Fitting a minibinder to the helices of a DUF2087 protein

The surface this binder covers is mostly helical, with leucine, isoleucine, valine and aromatic side chains lying among a few charged ones. It belongs to a DUF2087 domain-containing protein from Actinomycetota, and the binder is a three-helix chain of 76 residues. All the structures and binding outcomes here come from computation, and none has been measured.

The target sequence is: MSGTEPLEWRAVIALLANARTRTAFAEVVGGAVPSGPEGERALARLTAAGLVEEDAQGRLVVAEDRLRATLKAAAPEPTSGAERFLTRDGRIADYPSRWSDRYLLLHLLAGRLLEPEEDLSEEQLGERLDRVTDDGATLRRYLVDAGLLSRSPDGRSYRRESGPAGE

The starting binder is: MSSSFLSEKAVKLIEKLMKKLLSGPYTKEEAIEILVEFLEELIKDVENYSEQEFIEFILFAIQILKEKFKREEAAQ

This is the structural model for those sequences.
Amino acid sequence: MSGTEPLEWRAVIALLANARTRTAFAEVVGGAVPSGPEGERALARLTAAGLVEEDAQGRLVVAEDRLRATLKAAAPEPTSGAERFLTRDGRIADYPSRWSDRYLLLHLLAGRLLEPEEDLSEEQLGERLDRVTDDGATLRRYLVDAGLLSRSPDGRSYRRESGPAGE
Amino acid sequence: MSSSFLSEKAVKLIEKLMKKLLSGPYTKEEAIEILVEFLEELIKDVENYSEQEFIEFILFAIQILKEKFKREEAAQ
Repeated sequence: MSGTEPLEWRAVIALLANARTRTAFAEVVGGAVPSGPEGERALARLTAAGLVEEDAQGRLVVAEDRLRATLKAAAPEPTSGAERFLTRDGRIADYPSRWSDRYLLLHLLAGRLLEPEEDLSEEQLGERLDRVTDDGATLRRYLVDAGLLSRSPDGRSYRRESGPAGE
Repeated sequence: MSSSFLSEKAVKLIEKLMKKLLSGPYTKEEAIEILVEFLEELIKDVENYSEQEFIEFILFAIQILKEKFKREEAAQ
């Protein structure tokens, strides 16, 4: 029995709907150990549901592989599906309201428009973004907010980043 | 600014929490409290999210928090 089996997503929701269990979960994510009678009961619920497990060193960790398996078992098309938010000529049709879809769209566009670790002036960046949108300011803001683009300390240039999703 | 396709409430919440989680510095206890608040807001709106969206939001929040602490450990 590996730690890669999907979780019961309704059980995950029920656990996180409880304030004490939610706090205990956040503590495990942050590297703390839930303590006291309530913390220990909450941890027991998290462990019994398979959302929290012990690593090889006996440390408490979130079962991230099981969460990813749960996502994969229910997931739609892979990353290439972000193209559904583009017109046939590669321009942005609409920004998805669902954050995961929006991030995938932004990640796709960053990869198409920018080279890894490329430095661009604001004007050069604007010319790149204009290829896919009439509202480059919004796209630039979204890319920065998503961690896919960073502004230099002096404000003179922008640089493509790999983003917080670890890619 | 935003199009009618965007859930203004959900986008605002996500962007606010993303910016807060990526900013700093925070103590570990403060970061845990931020995550608790984020999870509470997600649960309050659970009917507005698919199963996939809910799990993805949790995974994104976990990853960002772990990267923040990893950077702080490396900076010591």

At the start, the binder's second helix lies along the target from I13 to G30. Its third helix shares that stretch and also meets target W9 and the region from V62 to P76, while the first helix and the loop before it reach over to target D94, S97, W99 and R102. Each variant is built on the working design, the best one so far, and compared with it.

What do F5N in the opening loop, L35K in the second helix and E56D in the third do together? Computed binding goes down steeply. Originally, binder F5 rests on target D94, L35 on A26 and V29, and E56 on L71, but the variant has no reliable placement from which to read new contacts. A charged lysine facing alanine and valine is a plausible problem, though the three effects cannot be separated.

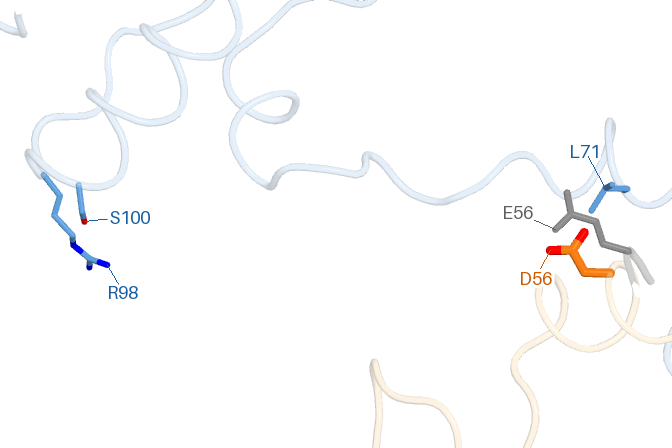
E56D near target L71, R98 and S100, with the old side chain in gray, the new one in orange and target residues in blue. These views use one predicted model apiece and draw its polar contacts as dashes; a bond that most other predictions lack is treated as absent in the text.

How does L59F, midway along the third helix, fare? It is predicted to bind far more weakly. The leucine sits against target L67 and R68, whereas the phenylalanine touches L67 and L71. Nearby, binder I55 trades target L67 for W9 and Q52 loses L71; farther off, V36 leaves target T23. Both side chains are hydrophobic, so the likely issue is shape, with a broad, rigid ring disturbing its neighbors.

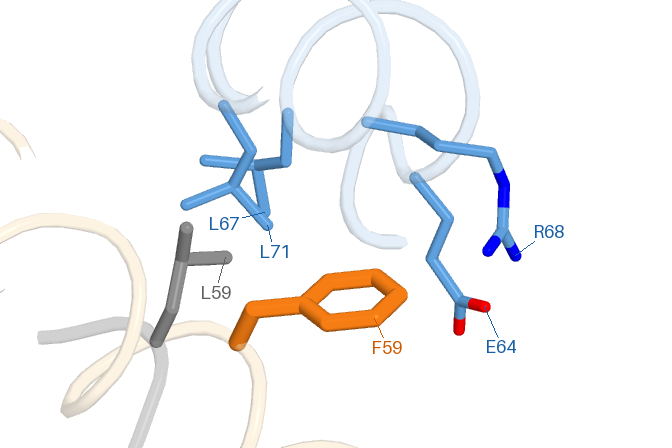
L59F among target E64, L67, R68 and L71.

What about F5L in the loop, with K28E and L39P in the second helix? This variant scores far below the working design. Beforehand, binder F5 meets target D94, K28 grazes G30 and G31, and L39 nestles against R22 and F25. Afterward, the binder cannot be positioned with any certainty. Proline lacks the backbone hydrogen that a helix needs for its internal hydrogen bonds, which makes L39P a suspect, but it is not tested alone.

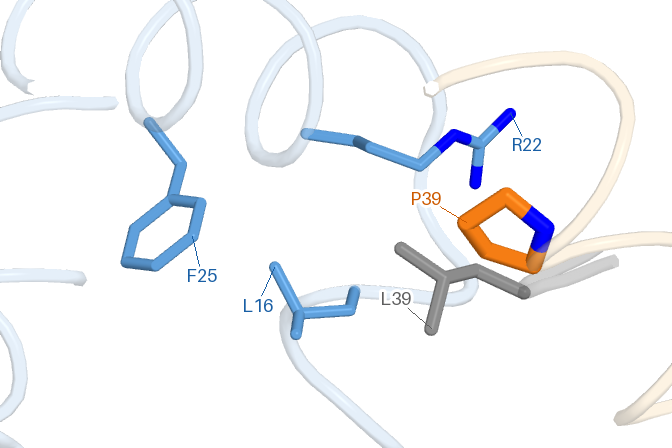
L39P beside target L16, R22 and F25.

Does proline suit the start of the third helix, as E51P? Computed binding is about the same, and the replacement is not kept. The glutamate both touches and hydrogen bonds to target W9, while proline keeps only the touch. The binder also shifts, parting its I14 and F57 from target W99 and its E15 from R102. Proline is often comfortable in a helix's first turn, and the lost contacts appear to matter little overall.

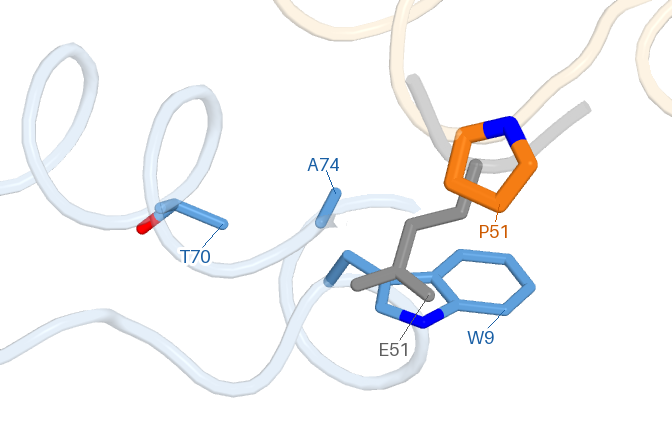
E51P with target W9, T70 and A74.

What does the charge reversal K28E do by itself? It is expected to hurt binding. The lysine only brushes target G30 and G31, and the glutamate brushes G30, so local contacts do not explain the result. The binder moves, however, losing the salt bridge from its E15 to target R102, along with the contacts of V36 with target T23 and F57 with target W99.

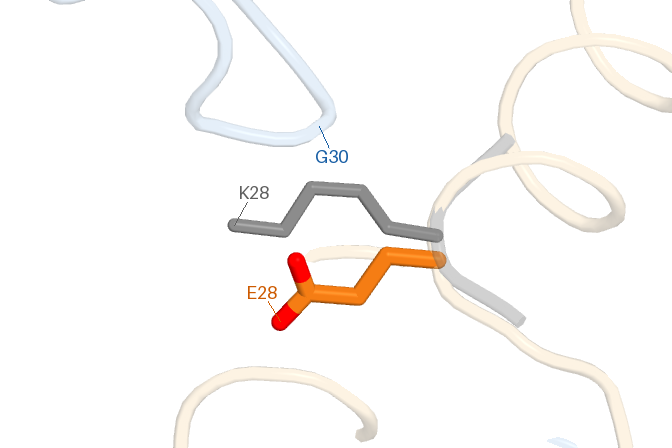
K28E near target G30, with the old binder laid onto the new pose.

Can an acid stand in for an amide, with Q52E early in the third helix? The variant is predicted to bind more weakly. Glutamine lies against target L71, A74 and P76 and hydrogen bonds to the backbone of A74. Glutamate touches L71, A74 and A75 without that bond, probably because it has no amide hydrogen to offer a backbone carbonyl. As the binder shifts, its E15 also lets go of target R102, and its V36 of T23.

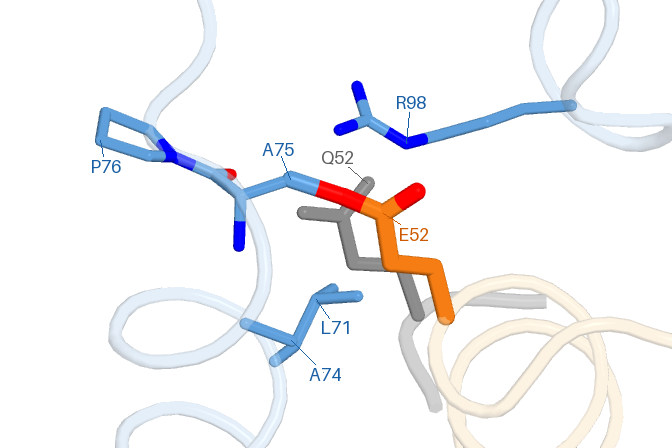
Q52E with target L71, A74, A75, P76 and R98.

What happens when E56A shortens a side chain one turn farther along? Computed binding goes up, and this becomes the working design. The glutamate presses on target L71, while alanine makes only glancing contact with L71 and Y103. The binder resettles, bringing its E51 against target A74. Removing a charge from beside a leucine may be favorable, and alanine also suits a helix well.

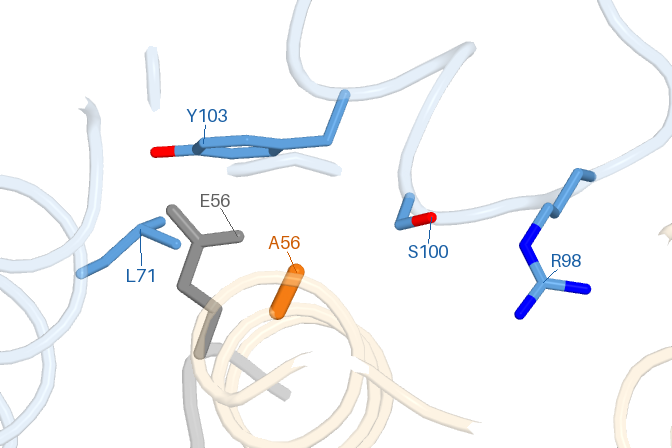
E56A near target L71, R98, S100 and Y103.

How does the first helix take M18R? The replacement is predicted to boost binding, and it joins E56A in the working design. Methionine leans on target W99, but arginine has no lasting partner on the target. In the shifted pose, binder Q52 recovers its hydrogen bond to the backbone of target A74, and F54 reaches target L16. The benefit therefore seems indirect, perhaps coming from a better seating of the third helix.

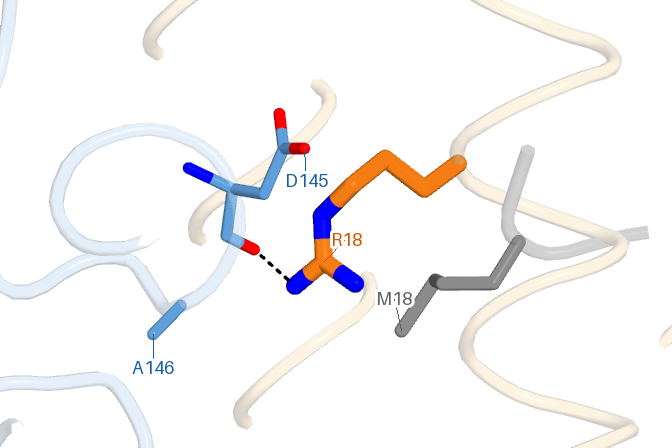
M18R with target D145 and A146, the old binder laid onto the new pose.

What follows from one replacement in each helix, E15D, I32V and L59E? Together they are predicted to diminish binding greatly. By now binder position 15 has no stable target contact with either residue. At position 32, the shorter valine holds target A26 and E27 but loses G30. Glutamate at 59 forms a salt bridge with target R68, yet it gives up L67 and sits close to the like charge of E64. That repulsion and the lost hydrophobic contact may outweigh the salt bridge, although the other replacements could contribute.

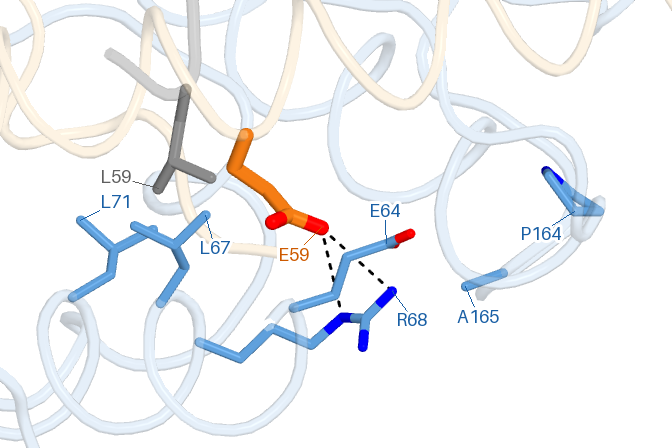
L59E with target E64, L67, R68, L71, P164 and A165.

Does S4Y in the opening loop, combined with F54T and R71Y in the third helix, change anything? The variant scores about level with the working design and is set aside. Where serine has no regular contact, the new Y4 lies on target P76 and P78 and hydrogen bonds to the backbones of P76 and R88. Meanwhile, threonine at 54 retains only I13 from the phenylalanine's patch of target V12, I13 and L16. Binder position 71 stays clear of the target either way. A gain and a loss may be cancelling.

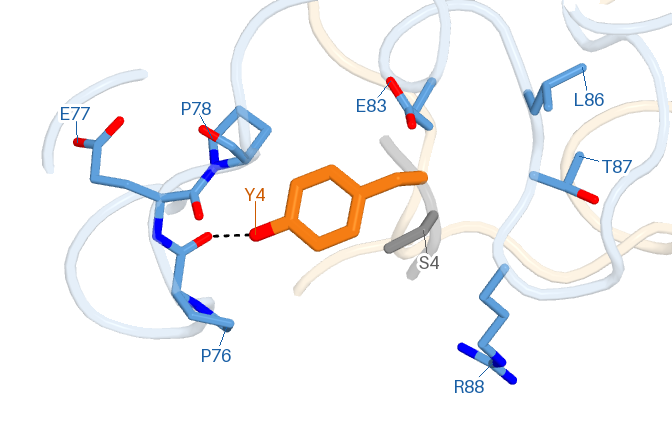
S4Y with target P76, E77, P78, E83, L86, T87 and R88, the old binder laid onto the new pose.

What is the effect of V36N, a polar replacement in the second helix? Predicted binding hardly moves, so the working design stands. Valine just skims target R22, T23 and A26, whereas asparagine hydrogen bonds to R22 and T23, a natural match for these polar residues. Elsewhere, binder I55 gains target W9, but E51 loses its hydrogen bond to W9 and F54 loses V12, which may offset the new bonds.

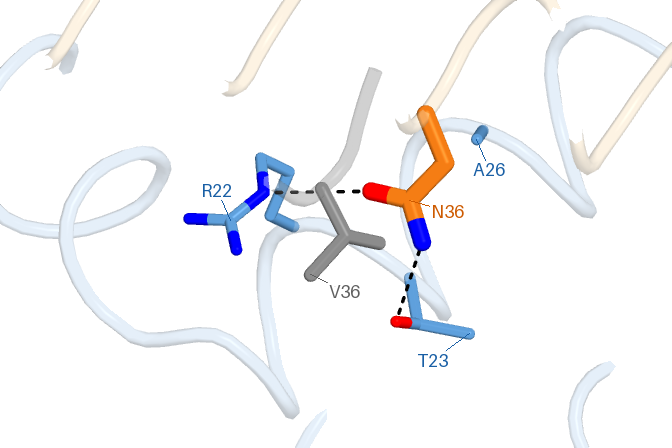
V36N facing target R22, T23 and A26.

How do R18E in the first helix and F54Y and L59F in the third work as a set? Computed binding goes down a long way. Neither residue at binder position 18 engages the target. Tyrosine at 54 keeps target I13 but drops V12 and L16, and phenylalanine at 59 exchanges L67 for L71 while still touching R68. The binder shifts, gaining a hydrogen bond from its Q63 to target E64 but pulling V46 off target I13. L59F has already proved costly alone, so it could account for much of this drop.

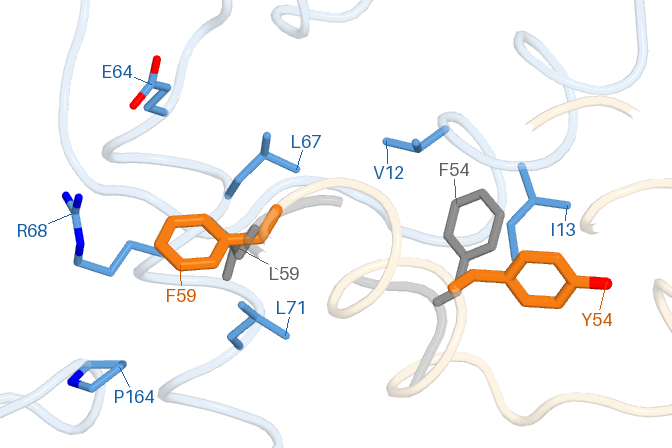
L59F and F54Y with target V12, I13, E64, L67, R68, L71 and P164.

What does S4N do in the opening loop? It leaves computed binding essentially unchanged and is not retained. Asparagine finds a hydrogen bond to target T79 where serine has no consistent partner. A bond from a flexible end probably earns little, since it must compete with water.

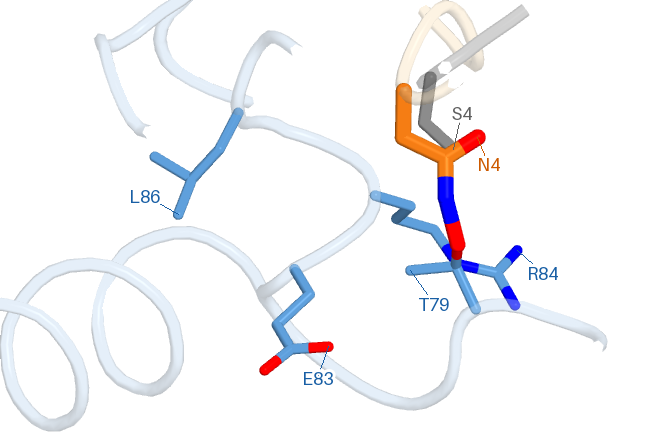
S4N with target T79, E83, R84 and L86, the old binder laid onto the new pose.

Where does L39V in the second helix lead, alongside E51R and F60Y in the third? The combination is expected to hurt binding. Valine at 39 keeps target R22 but swaps F25 for L16. Arginine at 51 still touches target W9 and A74, without the hydrogen bond to W9, and position 60 has no firm contact before or after. The binder shifts, and its E40 gains a salt bridge with target R22 while its F54 loses L16. Poorer hydrophobic packing is a possible cause, but no single replacement can be blamed.

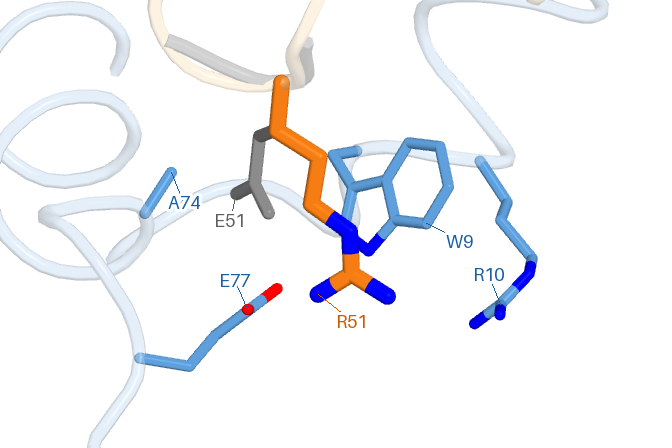
E51R with target W9, R10, A74 and E77, the old binder laid onto the new pose.

And what of V36N in the second helix with E51P and L65M in the third? This variant is predicted to bind more tightly, and all three replacements are kept. Asparagine again turns valine's faint contact into hydrogen bonds with target R22 and T23, and binder E40 gains a salt bridge to R22. Proline stays on target W9, giving up the hydrogen bond and the contact with A74. Methionine covers target V29, as leucine does. V36N and E51P are each neutral alone, the latter on an earlier design, and L65M is never isolated, so the credit belongs to the set.

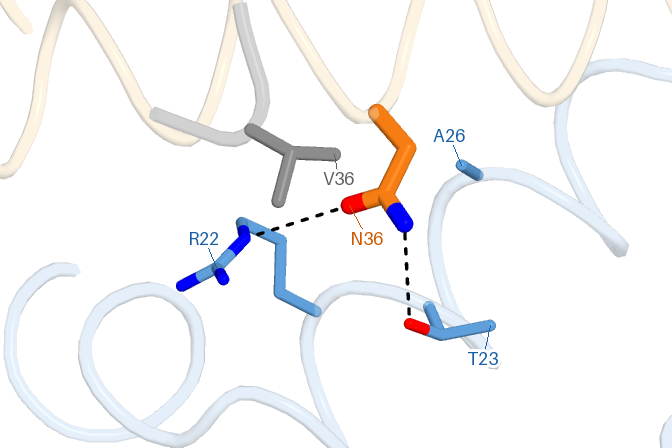
V36N beside target R22, T23 and A26.

That variant is the best overall. It carries M18R, V36N, E51P, E56A and L65M, and it is predicted to bind far more tightly than the start, with a confidently modelled interface.

Its sequence is: MSSSFLSEKAVKLIEKLRKKLLSGPYTKEEAIEILNEFLEELIKDVENYSPQEFIAFILFAIQIMKEKFKREEAAQ

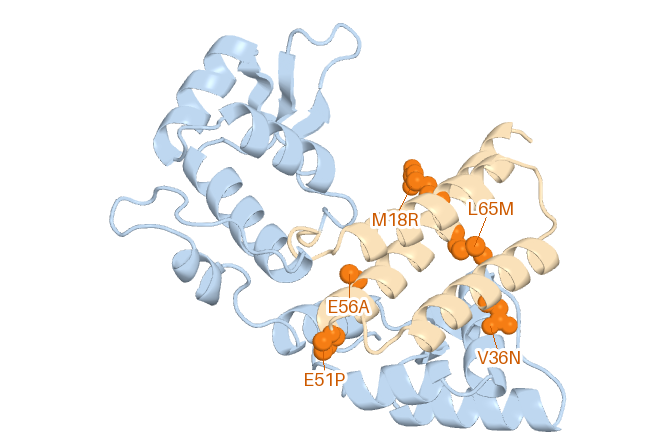
The final complex, with the target in pale blue, the binder in pale orange and the side chains that differ from the start as orange spheres.

For this target, the predictions favor a hydrophobic face built from the binder's second and third helices; the early contacts with target D94 through Y103 are absent from the final interface. Binder I32, L35, L39 and I43, with V46 in the following loop, cover the target from I13 to G30. F54, I55, I58, L59 and I62 span target V12, I13, L16, F25, V29 and the side running from V62 to L71, while M65 and F69 meet V29 and G30. Leucine is the preferred residue tried at 59, where every variant with a ring or an acid fares much worse.

Around that core, the predictions favor glutamine at binder position 52, a small uncharged residue at 56 and arginine over methionine at 18. They accept proline at 51 against target W9. The best design meets target R22 and T23 with N36, and pairs E40 with target R22 and K66 with target E64. They discourage glutamate at 28 or 52 and, less certainly, lysine at 35 or proline at 39, and they show no clear reward for extra contacts from position 4 in the opening loop.